The target was an SRPBCC family protein from Actinomycetes. Its site consisted mainly of a helical stretch bearing hydrophobic and charged side chains, together with neighbouring loops.

Target sequence: MRDHTSWGATEAECHLSYPCDQHISQPYDSHHRAIDVAAPVPLAFRWLCQLKVSAYTYGRQGRSPRTLTPGVERLAVGQRFLAFDLVEFEENRHLTGVTYPAARRRYGQIAITYQVEPRGENASRYVVRLNSARRKGVGRPLGDLLATGDGFMMRKQLQTLKALAERDAAGAQMQEGDG

Starting design, a 68-residue minibinder: GEEDLEMFLELAEEWKKLIKKAFKEGYVIDEEEFKDKVYNLLFFFYRGLGLEDEEEFKKEFKKLWKEV

Backbone model:
């Protein structure tokens, strides 16, 4: 039985501290998503950076690039990805953002960390912590439903990024085996 | 495909809990208006998972709503 606040993440991972914890001051609820990726950390991380280009989850199938955008891994605070502005990052480790002003008015205050963990030379793990400010009053039920639904969209997003990263890793190994 | 439907059904189960909580805690003022908003939002996620069979969605939504 899976908890709607967590998918794929271990109990230990749900209780760790993440950079996004420092970027939200209101009481919040945390959600976690995690998935193993059969790709080296730098490749897996570049696919997380690709979220600056597309969400990889919604029904615009022909609009999401299936190849990495050159230079996408060059990060700077203030870059936009998804509904967030990047506020903190570490190459080959994490992207951390907060909802930009228009998104904050629509979705509330959210702080999020997408993290890559090493799992050996050719394997990685995505771990995502999403902190969402609690809503009060009559808006709360629809806000809770929206937040939970977005969490399931993140599952599909991570599955898509995993598939693309693993495809690229397998392609690189085929080229090495040719020699 | 089948994995997308399983994810949707899992979402529906979590939503039942949240909807029951909303009714119990008195947050629902106009039940029919709330039901319509829930329907439209859930269908949005159904499509977001790549599912497009609206008749199947209606069947699942009716089942969900009977349980809340």
């Amino acid at each position: 039985m899976r908890d709607h606040t967590s998918w794929g993440a271990t109990e230990a991972e749900c209780h760790l501290s993440y950079p996004c914890d420092q970027h939200i001051s209101q009481p919040y609820d945390s959600h976690h998503r995690a998935i193993d990726v059969a790709a080296p950390v730098p490749l897996a991380f570049r696919w997380l950076c690709q979220l600056k280009v597309s969400a990889y989850t919604y029904g615009r199938q022909g609009r999401s690039p299936r190849t990495l955008t050159p230079g996408v891994e060059r990060l700077a605070v203030g870059q936009r990805f998804l509904a967030f502005d990047l506020v903190e990052f570490e190459e080959n480790r994490h992207l951390t953002g907060v909802t930009y002003p228009a998104a904050r008015r629509r979705y509330g205050q959210i702080a999020i960390t997408y993290q890559v963990e090493p799992r050996g030379e050719n394997a990685s793990r995505y771990v995502v912590r999403l902190n969402s400010a609690r809503r009060k009053g009559v808006g709360r039920p629809l806000g809770d439903l929206l937040a939970t639904g977005d969490g399931f969209m993140m599952r599909k997003q991570l599955q898509t990024l995993k598939a693309l990263a693993e495809r690229d890793a397998a392609g690189a190994q085929m080229q090495e085996g040719d020699g | 495909g089948e994995e997308d439907l399983e994810m949707f059904l899992e979402l529906a189960e979590e939503w039942k809990k949240l909807i029951k909580k909303a009714f119990k805690e008195g947050y629902v003022i106009d039940e029919e208006e709330f039901k319509d908003k829930v329907y439209n939002l859930l269908f949005f996620f159904y499509r977001g998972l790549g599912l497009e069979d609206e008749e199947e969605f209606k069947k699942e939504f009716k089942k969900l709503w009977k349980e809340v």

The helical stretch ran from target P141 to Q159, with the target's H4 and its loop around Y58 close by. The binder laid two helices against it. In the first, L11, W15 and L18 covered the region from target D144 to F152, while D4 and E10 formed salt bridges with target K156 and R155, respectively. The second contributed hydrophobic side chains such as F34, L41, F45 and L49.

Every structure and every effect on binding described here was computed, not measured. Each mutant was made from the best design so far, called the template, and compared with it. Mutations always refer to the binder.

Introducing I19S+G48I gave looser predicted binding. Binder I19, in the first helix, had rested against target L145, which the smaller, polar serine hardly reached. In the second helix, G48 had only grazed target T57, Y58 and M153, whereas isoleucine leaned on Y58. The added contact did not make the pair beneficial, and either mutation could have caused the loss.

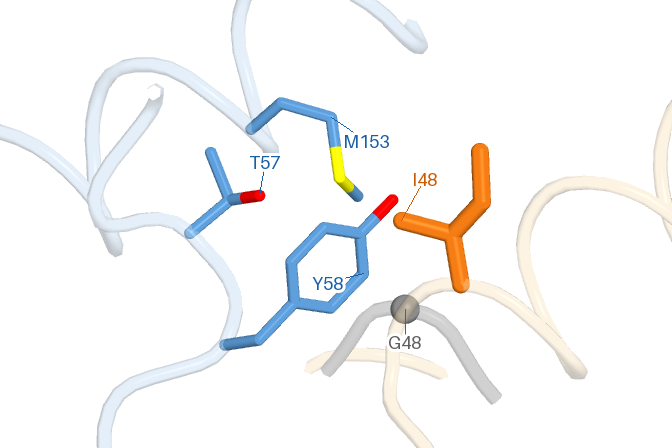
G48I beside target T57, Y58 and M153, with the old side chain in gray, the new one in orange and target residues in blue. Throughout, dashed lines are the polar contacts of just the one model drawn; the text counts only contacts that most of the models share.

Against the template, D4W+L18W was predicted to bind far more weakly. Binder position 4 traded its salt bridge with target K156 for packing against Y58, G59 and K156. Further along the first helix, W18 kept target D144 and L145 but exchanged T148 for H4. The lost charge pair or the bulk of the tryptophans may have outweighed the new packing.

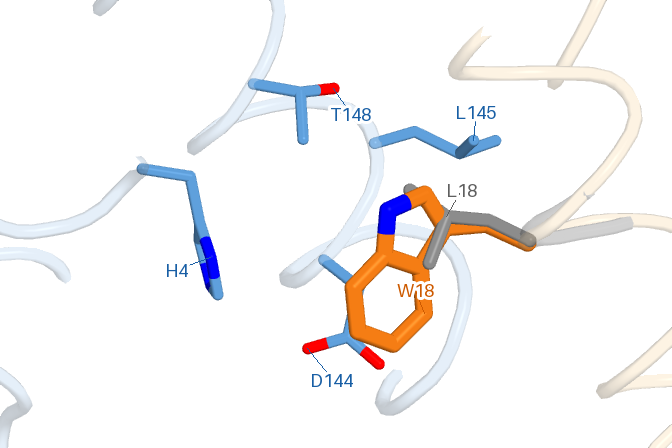
L18W with target H4, D144, L145 and T148, the old binder laid onto the new pose.

After L11E, the modelled interface was plausibly far less stable. Binder L11 had sat against target T148, G149 and F152, and the mutant could not be placed reliably on the target. A glycine in a helix leaves a hollow that a partner's hydrophobic side chain can fill, and burying a carboxylate over target G149 was probably costly.

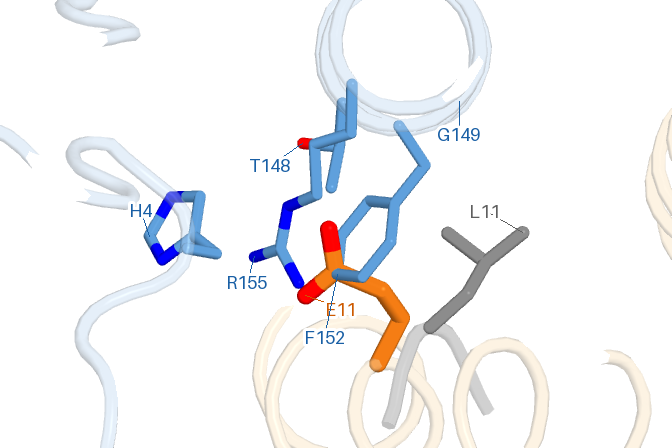
L11E laid onto the earlier design's pose, near target T148, G149 and F152.

The predicted binding outcome for Y27L, relative to the template, was a gain. In the loop between the binder's helices, leucine touched target G137 and P141 just as tyrosine had, and binder I29 gained contact with target V138. The smaller side chain may have let the loop settle more snugly. This mutant became the template.

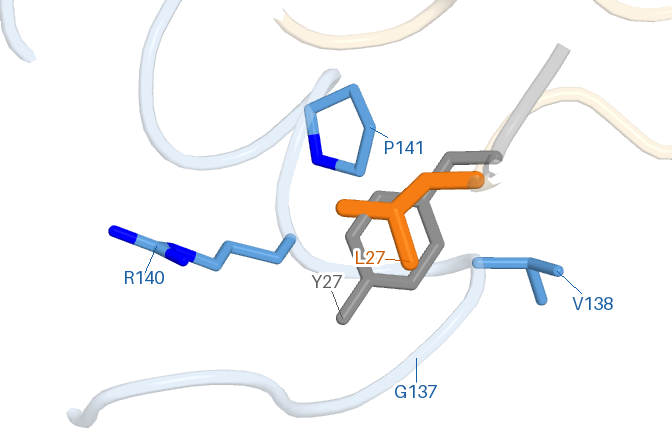
Y27L beside target G137, V138, R140 and P141.

With E10R+L11R, the prediction was much looser binding. Binder E10 had paired with target R155 and touched F152, next to the patch covered by binder L11. No dependable pose emerged for the mutant. Repulsion from target R155 and a charge on a nonpolar patch were both reasonable explanations, but their effects could not be separated.

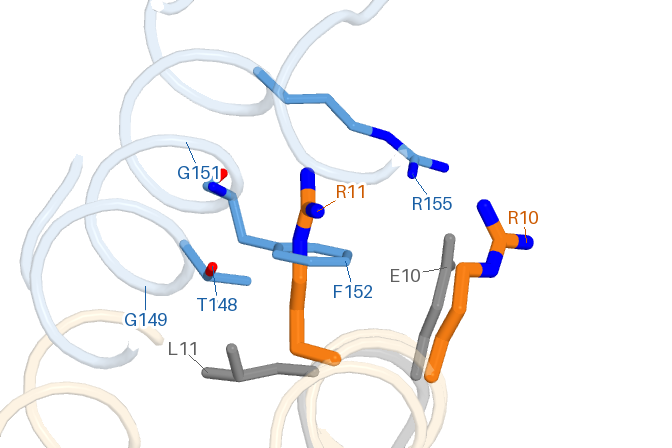
L11R and E10R laid onto the earlier design's pose, near target T148, G149, F152 and R155.

L11W, compared with the template, came out weaker in predicted binding. The tryptophan kept target F152 but left T148 and G149 for Y58 and M153, while binder W15 picked up target G149. Binder M7 and E10 both lost target F152, and the salt bridge to R155 disappeared. Although hydrophobic, the large ring apparently displaced its neighbours.

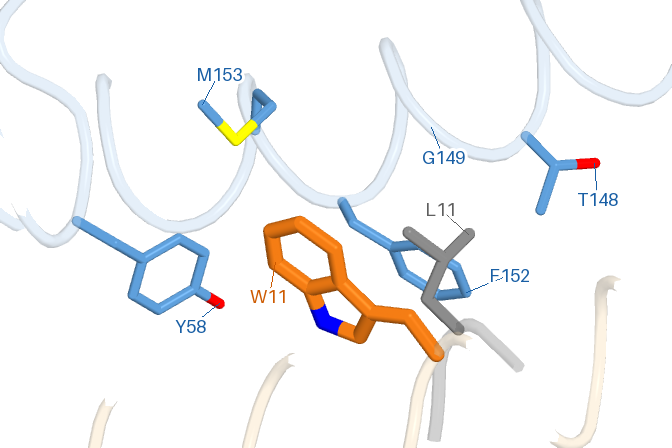
L11W among target Y58, T148, G149, F152 and M153.

The computed interface after E10Y+L11W was plausibly much less stable. Binder W11 shifted as before, and Y10 made no lasting contact to replace those of glutamate. Binder D4 also lost its salt bridge to target K156, and binder L49 moved from target M153 to Y58. Since L11W alone had cost less, E10Y seemed to add harm in this background.

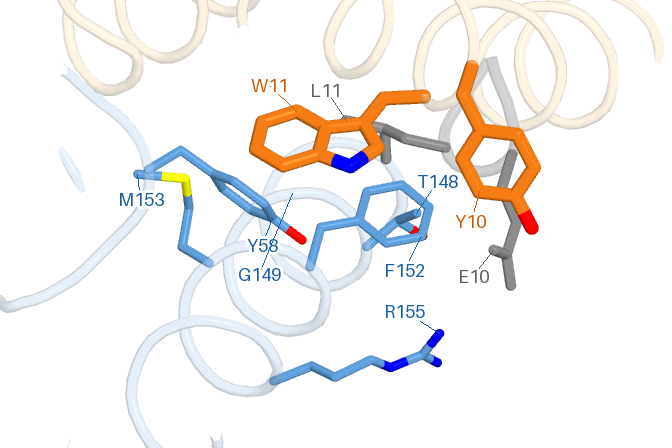
L11W and E10Y with target Y58, G149, F152, M153 and R155.

For M7D+K37A, the computed binding outcome was a loss. Binder M7, in the first helix, had lain against target F152, whereas aspartate only brushed Y58, F152 and R155. In the second helix, A37 still touched target L142 as lysine had. The contacts pointed toward the lost methionine packing, although neither mutation was tried alone.

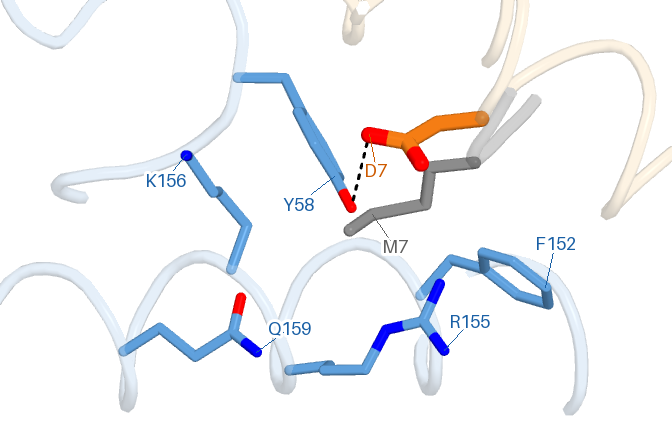
M7D near target Y58, F152, R155 and K156.

Introducing F44Y loosened predicted binding. In the template, F44 of the binder's second helix lay against target Y58. Tyrosine found no steady partner, and binder L27 also lost target G137. The only chemical difference was a hydroxyl group, whose need for water or a hydrogen bond may have disfavored the old ring position.

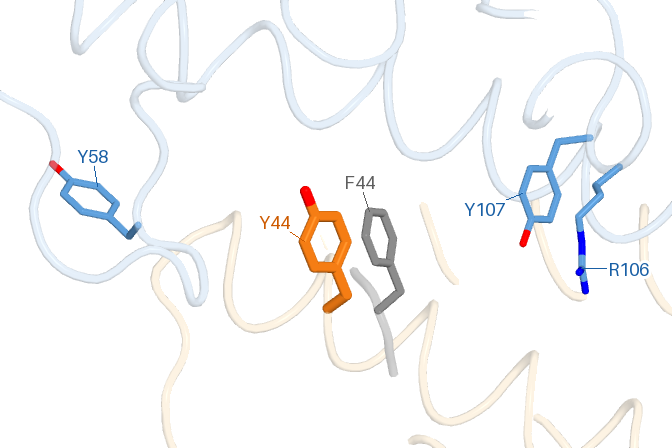
F44Y with target Y58, R106 and Y107.

Set against the template, D4L+F44Y was weaker in modelled binding. Binder L4 gave up the salt bridge to target K156 and gained nothing stable in return. Binder Y44 this time reached target Y107, but again left Y58. As with F44Y alone, tyrosine failed to reproduce the phenylalanine's contact.

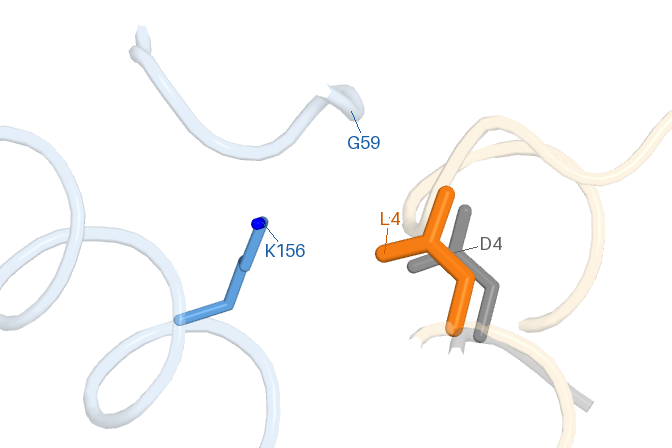
D4L beside target G59 and K156.

After G1S+L18E, the predicted interface was plausibly more stable. Binder position 1 had no steady hold on the target before or after. E18 lost the leucine's contact with target D144 but stayed against L145 and T148, adding a hydrogen bond to T148. Elsewhere, the backbone of binder G48 gained a hydrogen bond to target Q61. Glutamate can pack with its stem while its tip accepts hydrogen bonds, which may have helped, though its effect was not isolated. Both mutations entered the template.

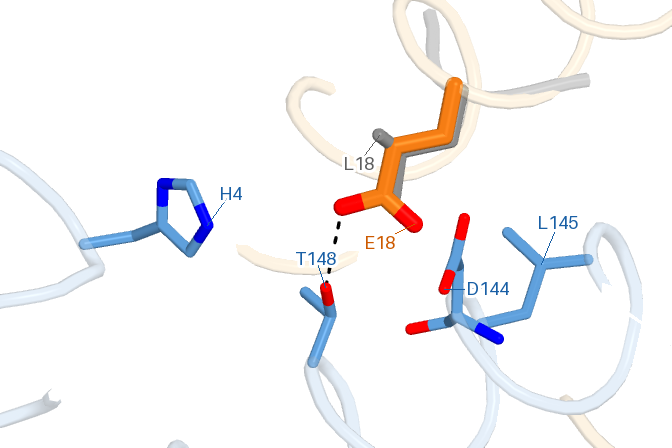
L18E with target H4, D144, L145 and T148.

With that template as the point of comparison, W15F+E33K was a predicted gain in binding. Binder F15 retained the packing against target L145 and T148, despite losing the tryptophan's hydrogen bond to the L145 backbone, and binder L41 regained contact with target L145. Position 33, in the second helix, had no persistent contact in either form. A smaller ring may have allowed closer packing, but an effect of the charge reversal could not be excluded. Both were carried forward.

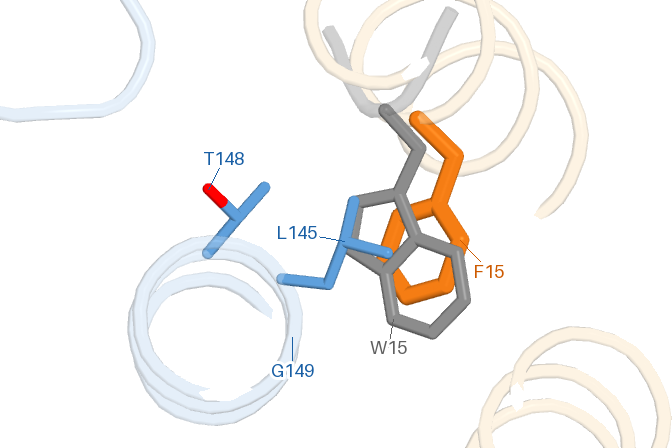
W15F beside target L145, T148 and G149.

When L11V was introduced, computed binding became looser. Valine kept target F152 but no longer reached T148 or G149. Being shorter than leucine and branched closer to the backbone, it probably underfilled the space for which tryptophan had seemed too large.

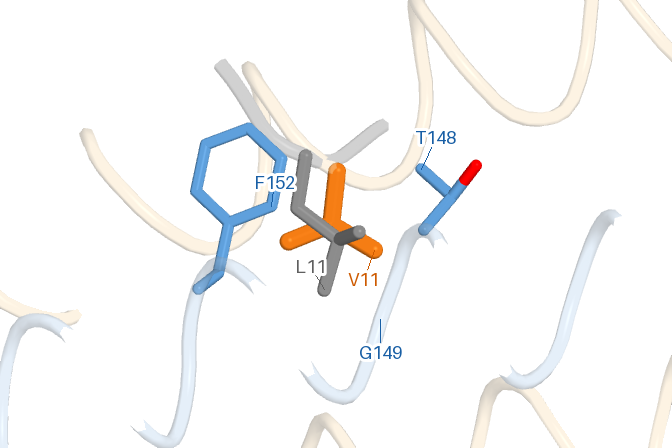
L11V facing target T148, G149 and F152.

L49F versus the template gave weaker predicted binding. Binder L49, in the second helix, had touched target M153 and K156, and phenylalanine shifted to F152 and M153. Neighbouring binder G48 lost the backbone hydrogen bonds it made in the template to target G59 and Q61, and binder F15 lost target T148. The ring may have pushed this end of the helix out of position.

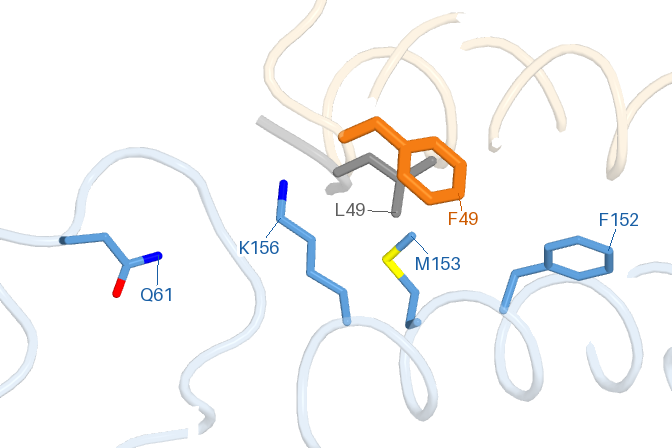
L49F among target Q61, F152, M153 and K156.

Following G48S, the modelled interface was plausibly far less stable. Serine only skimmed target Y58 and M153, without the glycine's backbone hydrogen bonds to G59 and Q61, and binder F44 came away from target Y58. Having no side chain, glycine probably allowed a closeness between backbones that even serine obstructed.

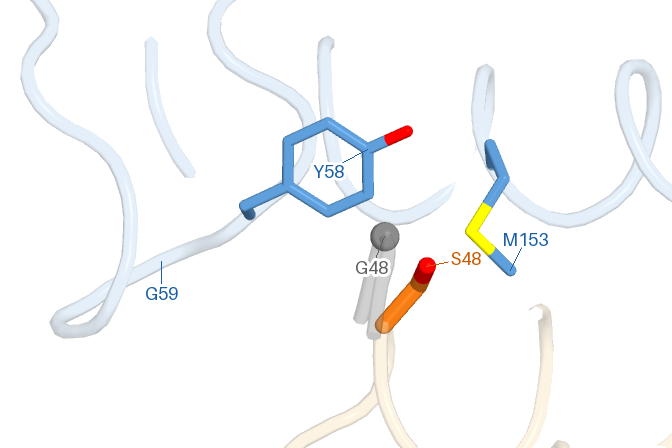
G48S near target Y58, G59 and M153.

The predicted binding outcome for E14Q+F34A was a wash. In the binder's first helix, Q14 still touched target H4 but lost the hydrogen bond to it, and exchanged F152 for T148. A34 gave up the phenylalanine's packing against target P141 and L142, while binder K37 and F45 lost target L142 and L146, respectively. The contacts did not explain why these losses cost so little. The template was kept.

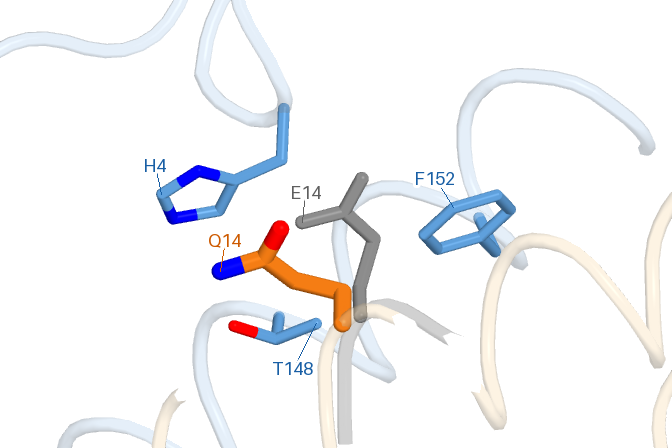
E14Q with target H4, T148 and F152.

Introducing E18I+L49G led to much looser predicted binding. Binder I18 touched target D144 and L145 but could not form the hydrogen bonds that the template's glutamate made to target H4 and T148. G49 abandoned target M153 and K156 and scarcely reached Y58. Binder M7, L27 and I29 gained contacts, but D4 lost its salt bridge, and F15 and F44 lost packing. The binder seemed to have shifted, and either mutation could have been responsible.

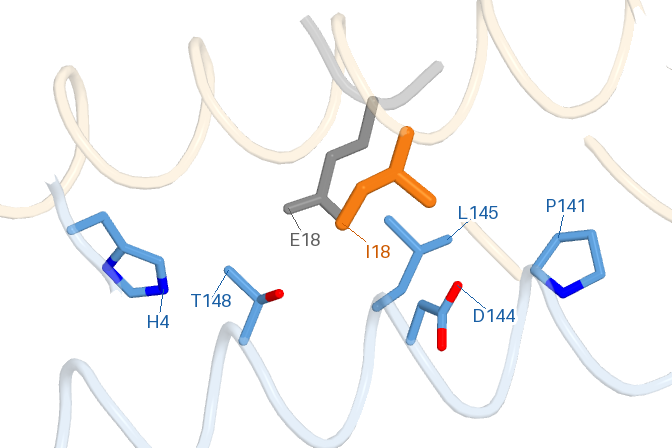
E18I beside target H4, D144, L145 and T148.

Relative to the template, G48L was computed to bind more weakly. Leucine settled against target Y58 and M153, but the backbone hydrogen bonds to G59 and Q61 were gone. Binder F15 lost target T148, and binder F44 lost target Y58. Hydrophobic packing may have repaid part of the cost, which would fit a milder loss than with serine.

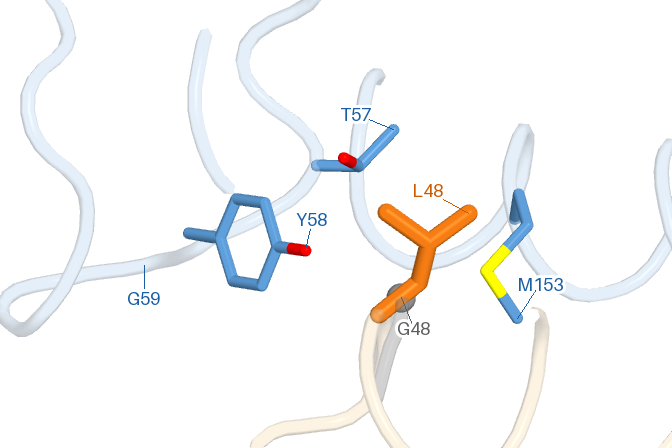
G48L among target T57, Y58, G59 and M153.

The best design overall therefore carried G1S+W15F+L18E+Y27L+E33K. It was predicted to bind far better than the starting design, and its interface was modelled with confidence.

Final sequence: SEEDLEMFLELAEEFKKEIKKAFKEGLVIDEEKFKDKVYNLLFFFYRGLGLEDEEEFKKEFKKLWKEV

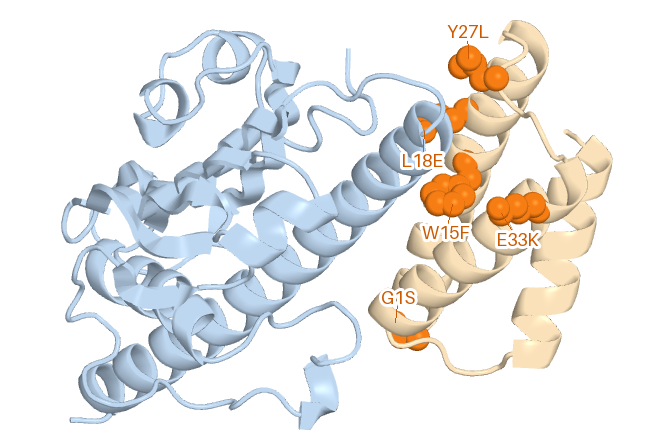
The whole final complex, with the target in pale blue, the binder in pale orange and side chains that differ from the start as orange spheres.

The predictions favored a binder whose hydrophobic side chains matched the target helix in size. Leucine at binder position 11, over target T148, G149 and F152, did better than smaller, larger or charged replacements. Near the target loop, the preferred binder residues were phenylalanine at 44 against target Y58, glycine at 48 for backbone hydrogen bonds to target G59 and Q61, and leucine at 49 against target M153 and K156. Leucine also outdid tyrosine at binder position 27, beside target P141.

Evidence from paired mutations was less direct, but it was consistent with keeping binder M7, F15 and I19 hydrophobic and placing acidic residues where they had partners: D4 with target K156, E10 with target R155, and E18 with target H4 and T148. Binder positions 14 and 34 tolerated the one pair of changes tried. The predictions argued against breaking those acidic pairings, putting a charge at binder position 11, adding a hydroxyl at 44, using bulky rings at 11 or 49, and placing a side chain at 48.